# Side-chain replacements in a minibinder against a gammaproteobacterial lipoprotein

The target, a lipoprotein from Gammaproteobacteria: MFKFSTLFFVFFFLGCSSEPKEDLTNVFGIHIGKAVPDVYLKTRTEEYPTRIISLDVKENDELNVFNSFIIQIIESNKAVYSIIAEKKYVSANDCNAAFQDLYLLLNEKYEHLKQTRELNVDGKVISADDGYKSSNGKYHLRFGCSIDDEGANNLNLTLWDVELKIEVDNLWSKFTANK

The starting minibinder, 73 residues long: MKEKLTPTQRAAIRLLRLNARKRKKFPFDPEKGTVTLTADGKAVKLKVVSGDYIALPGGYELRVEKDYVLLRR

Predicted starting complex, target first:
């Protein structure tokens, strides 16, 4: 009887959070850990050891929290090691509300990494985020609100493959040493 | 309504982006949690509360090491 009531409450929340827009490892056919599809390389400008691909999505897709994406790849094999998702808000209140909604969704799938991180200038927080990891530790994720130099608030989320990010750090170390 | 920024705060945000494009390292004071960014003779002090990475708009990041920070994209 007690477990049935608790299970009903949990199922209600899980049902609400099972919307398709929650899949952050698969963005428009782009999968972390796999080569980015050739269609996204059409106007190819190689950039070693890593390349950035920017994608903007039309605002009328109500299934997406984010409408600007930055895909980071290892140039040599085109493997996606990081996906960055952003949404610009005019006000801090709107960004904070969206942050709280995302926080509720992420707590169901990811383990919170203990502490908020922030960057401060003259008493003003200009960037703050929370860190998370997947249950198997393969993916790390950070998200929060930050302020650009025009005063607009960005909700930003960065998801990355931990092992590929270490490989990227090594590639950049070698690349910089050879200069 | 957009945030009202002081000239120092606006300069700090611009310096973060500029120095991250150049993948610059700056000394970090781990006891005070501060880093000073410089560009074109201007200096701006930032406080980093904690953590190894702080994500910034546009895919930039600030990575904290023991006694320096690395700004990069």

The site is mostly target β-strand, with flanking loops and a helix. Binder strand 2 pairs with target E118 and N120, strand 3 lies near target L119 and S127, and helix 1 reaches target V121 and D149. Every structure and outcome here is computed, and none is measured. Each design is compared with the baseline, the best design so far.

## I54K+L56D

I54K+L56D makes the predicted hold on the target much looser. Binder I54 originally rests against target L119, with binder L56 at the fringe of that patch. The variant cannot be placed reliably, plausibly because charges are costly to bury against a leucine. The baseline stays.

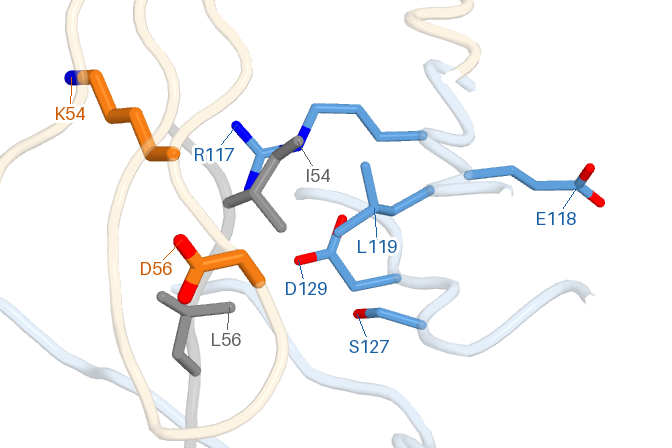
I54K+L56D near target R117, L119 and S127, with old side chains gray, new ones orange and target residues blue. Here and below, any dashes link polar atoms that lie close in one sampled model; the text counts only contacts that most of the models share.

## Q9N+S50Q

Q9N+S50Q leaves predicted binding about as potent as before. The shorter binder N9 still hydrogen-bonds to the target V121 backbone, while binder Q50 gives up the serine's bond to the target T116 backbone. That bond looks dispensable. Neither replacement is kept.

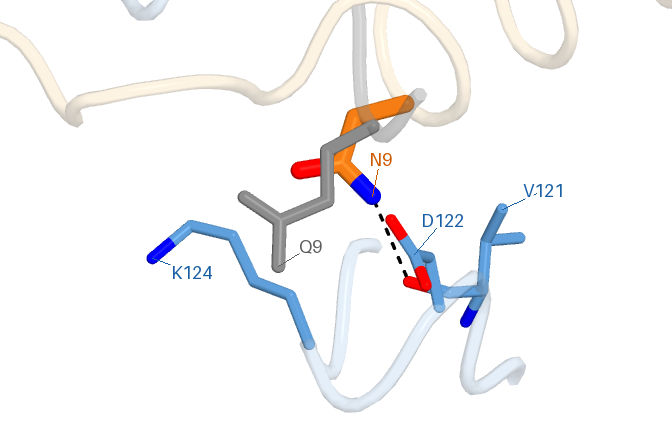
Q9N beside target V121, D122 and K124.

## S50W

With S50W, the complex is expected to form about as readily. The indole leans on target K114 in place of the hydrogen bond to target T116. This loop position seems to tolerate bulk without profiting from it, and the serine stays.

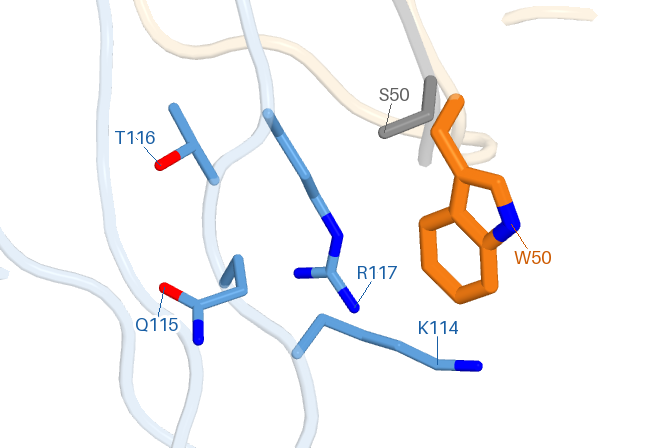
S50W beside target K114 through R117.

## K4S+R72E

K4S+R72E leaves the modelled interaction essentially alone. Binder position 4 only grazes target K124 either way. Binder R72 bridges to target D169 but also sits near the like-charged target K165, so losing it may remove an attraction and a repulsion together. The baseline is unchanged.

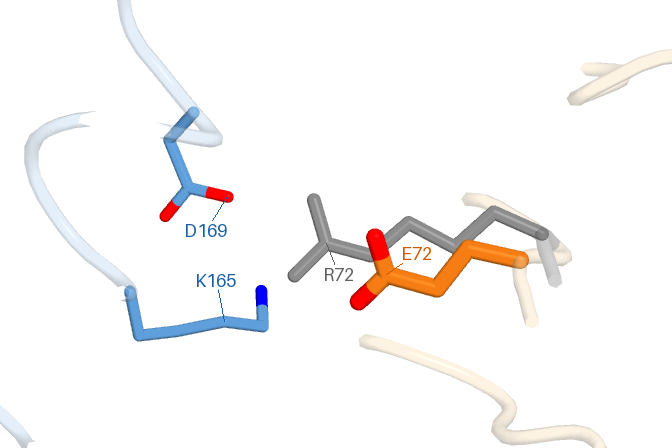
R72E near target K165 and D169.

## K2E+Y53F

With K2E+Y53F, the predicted association improves. Binder position 2 keeps touching target G151, while the backbone hydrogen bond at binder 53 moves from target R142 to R117. Binder K45 also gains a backbone bond with target D122, extending the strand pairing, though that appears with K4S+R72E too. Neither replacement can be credited alone, and both enter the baseline.

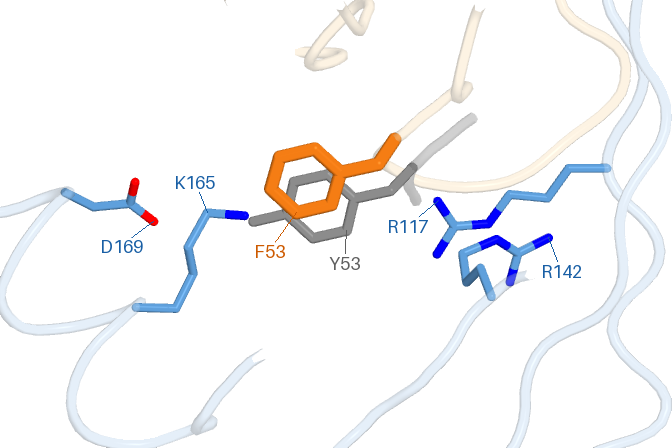
Y53F with target R117, R142, K165 and D169.

## E2R

For E2R, computed affinity roughly matches the baseline. Arginine touches target G151 just as glutamate does. Charge at this binder position appears to matter little, which hints that Y53F drives the preceding gain. E2 stays.

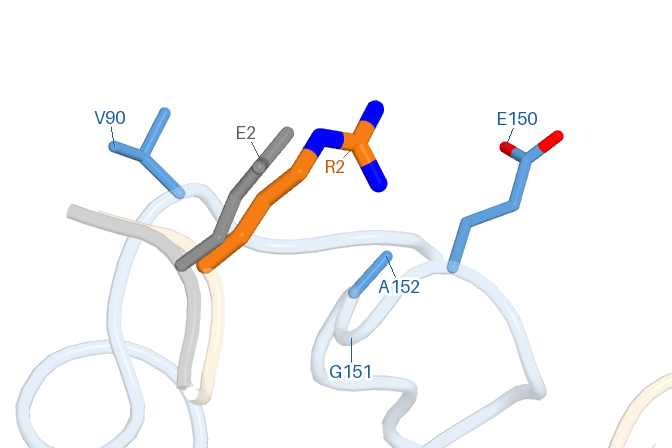
E2R near target V90, E150 and G151.

## V44N+R72N

V44N+R72N loosens the predicted hold. Binder N44 loses the valine's contact with target D122, the neighbouring backbone bond from binder K45 goes too, and binder N72 has no salt bridge to target D169. Since R72E is tolerated earlier, I suspect the loss of valine, a good strand former. Both are dropped.

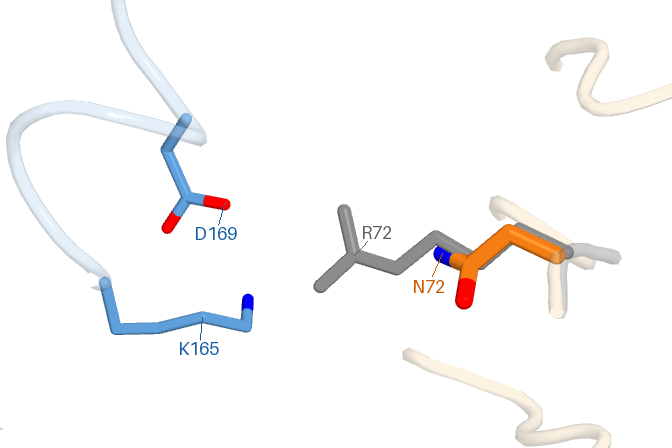
R72N near target K165 and D169.

## L16E+I54T

L16E+I54T renders the binder far less potent in the prediction. In the baseline, binder I54 lies against target R117 and L119, and binder L16 is at the edge of L119. The variant has no dependable placement. Polar groups around that leucine again seem the likely trouble, perhaps also for the binder's own fold. The baseline stands.

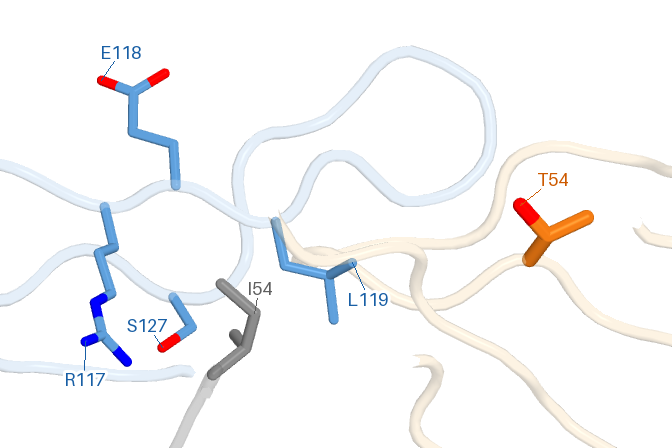
I54T, laid onto the earlier design's pose, near target R117, E118, L119 and S127.

## M1R+S50T

With M1R+S50T, the complex is predicted to form less readily. Binder position 1 remains marginal to target V90 and S91, and binder T50 loses the bond to target T116. More telling, binder strand 2 loses its backbone bonds to target E118, N120 and D122. Glutamine and tryptophan are tolerated at 50, so threonine's β-branch may strain the loop, but M1R cannot be excluded. Neither is kept.

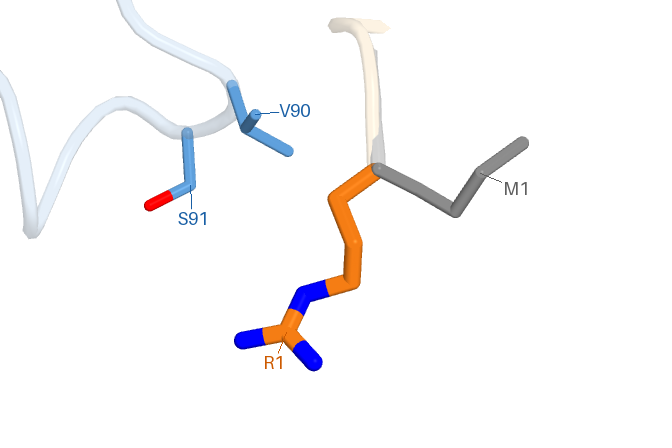
M1R near target V90 and S91.

## F53P+I54V

F53P+I54V weakens the modelled interaction. Binder P53 keeps the backbone bond to target R117, but the shorter V54 scarcely reaches target R117 and L119, and binder D52 loses its salt bridge to R117. Thinner packing or a proline-distorted strand could each be responsible. The baseline keeps F53 and I54.

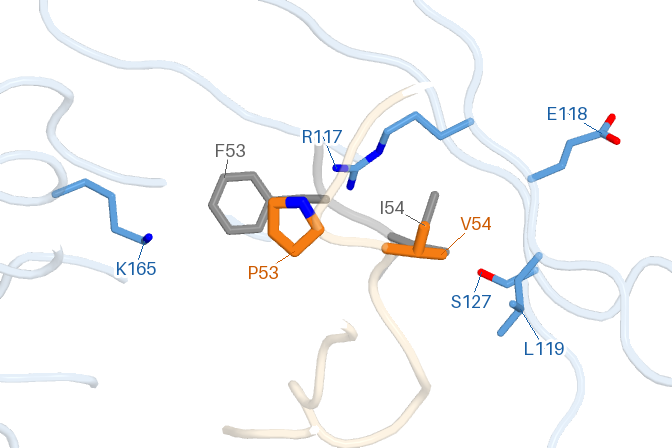
F53P+I54V near target R117, E118, L119 and S127.

## K45I

With K45I, the predicted association gets stronger. The backbone bond to target D122 persists and no new contact appears, so the contacts do not explain the gain. Isoleucine favors β-structure and may steady the binder's pairing strand. I45 joins the baseline.

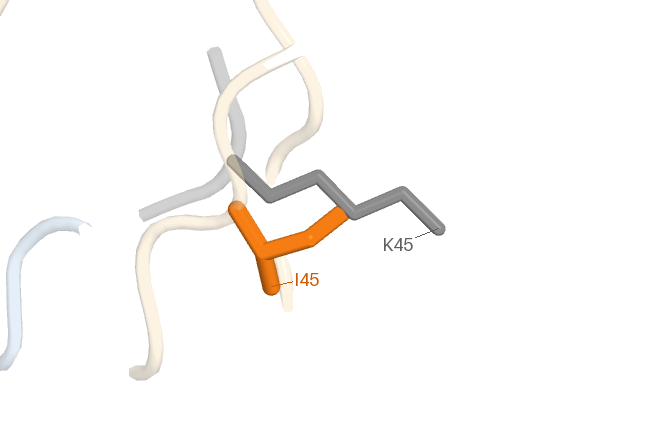
K45I, with no target residue close enough to be drawn.

## R23E+P57E

For R23E+P57E, computed affinity falls far below the baseline. Binder P57 nestles against target S146, D148 and N154, whereas E57 puts a carboxylate near target E86 and D148. Binder G59 loses its backbone bond to target E86, and E23 largely withdraws from target W172. Repulsion at 57 is a plausible cause, though not isolated. Both are discarded.

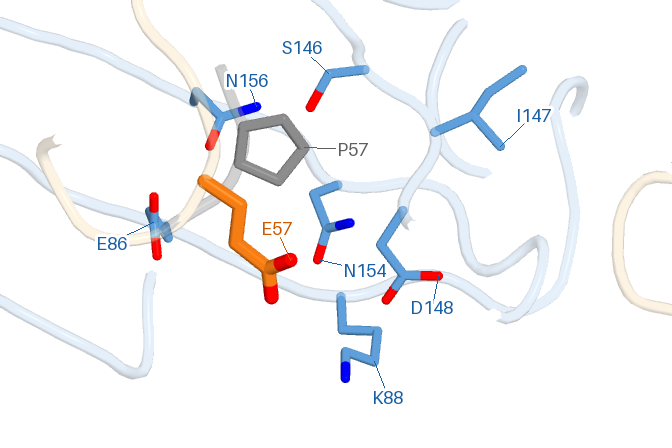
P57E among target E86, S146, D148 and N154.

## V48M+R73W

V48M+R73W gives a looser predicted hold. Binder position 48 still only brushes target E118 and L119, and binder W73 touches target I52 as the arginine does. The contacts offer no explanation, and the baseline stays.

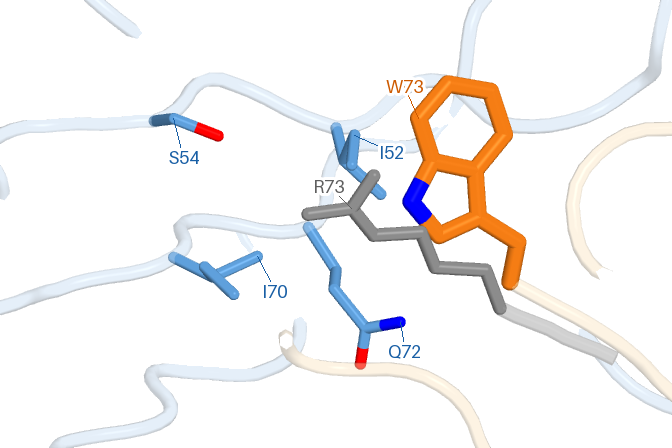
R73W near target I52, I70 and Q72.

## R14F+R17A

R14F+R17A makes predicted binding much less potent. Both binder arginines meet target D149, with R17 forming a salt bridge. F14 still touches the aspartate but cannot balance its charge, and A17 falls short of it. The carboxylate probably needs positive partners on this helix, so the arginines remain.

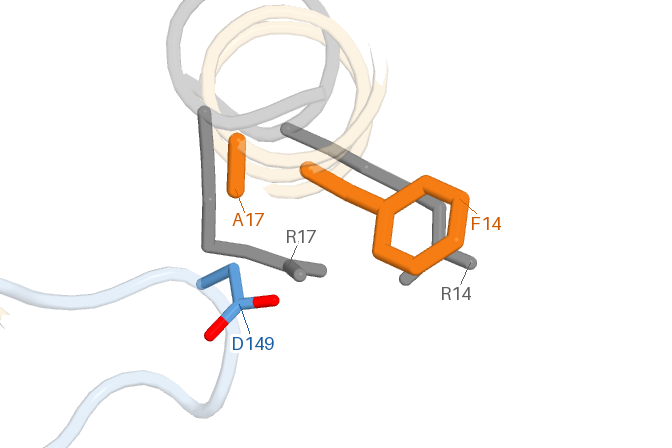
R14F+R17A beside target D149.

## R10G+R23E

With R10G+R23E, the complex is expected to form far less readily. Binder G10 all but loses the arginine's contact with target D149, and glycine may also destabilize helix 1. Binder E23 still touches target W172, but R23E features in both this large loss and an earlier one, so it may share the blame. Neither is kept.

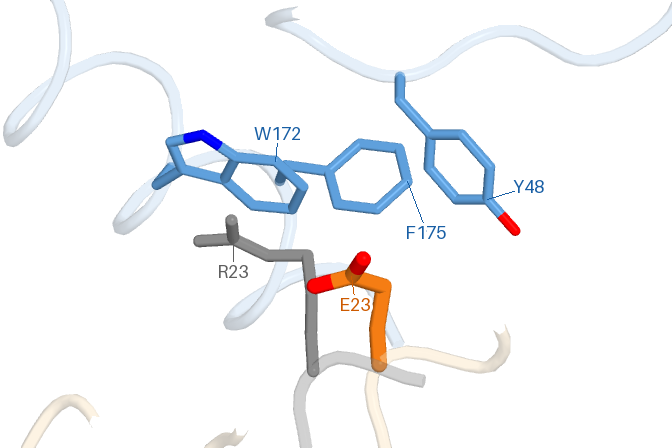
R23E near target Y48, W172 and F175.

## G51E+A55F

G51E+A55F strengthens the modelled interaction. Binder F55 keeps the backbone bond to target S127 and lays its ring against target R142, T158 and W160, a surface the alanine leaves uncovered. Binder R21 and R23 also pick up target Y48 and F175, respectively. Binder E51 makes no lasting contact, so the ring is the likelier source, though it is not tested alone. Both enter the baseline.

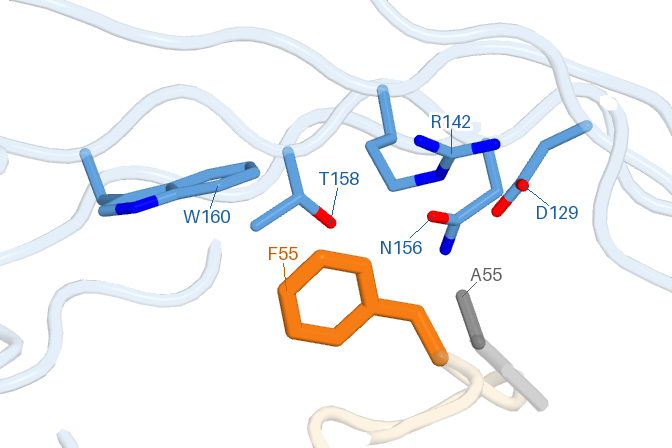
A55F with target R142, T158 and W160.

## V49S

With V49S, the predicted association deteriorates. Binder S49 keeps the backbone pairing with target E118 and adds a hydrogen bond to that backbone, but loses the valine's packing. The contacts with target Y48 and F175 also vanish. Nonpolar bulk and strand preference seem worth more here than the extra bond, and V49 stays.

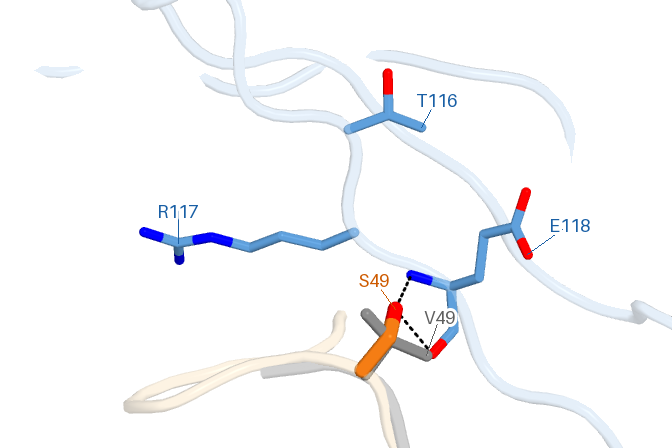
V49S beside target T116, R117 and E118.

## The resulting design

The best design carries K2E+K45I+G51E+Y53F+A55F. It is predicted to bind far better than the start, with a confidently modelled interface.

Its sequence: MEEKLTPTQRAAIRLLRLNARKRKKFPFDPEKGTVTLTADGKAVILKVVSEDFIFLPGGYELRVEKDYVLLRR

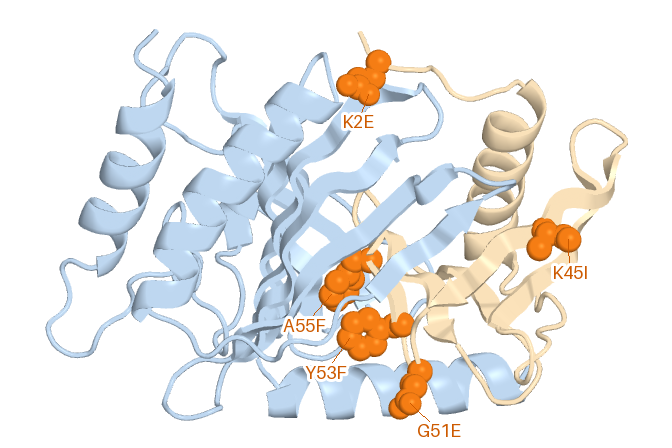
The whole final complex, with the target pale blue, the binder pale orange and side chains that differ from the start as orange spheres.

## What this target wants

The predictions favor a binder strand whose backbone pairs with target E118, N120 and D122. β-branched hydrophobic side chains suit it, most clearly at binder 45 and 49 and probably at 44. Target L119 appears to need nonpolar cover, supplied by binder L46, I54, L56 and L62. Phenylalanines at binder 53 and 55 fit the neighbouring surface of target R117, R142, T158 and W160, though each arrives with a second replacement.

The models also favor arginines at binder 10, 14 and 17 facing target D149, proline at 57 and arginine at 23. Binder positions 2 and 4 look permissive, as does 50, with threonine a possible exception.

On these predictions, avoid polar or charged side chains around target L119, an acid near target E86 and D148, loss of the positive charge around target D149, and replacements likely to unsettle the binder's strands.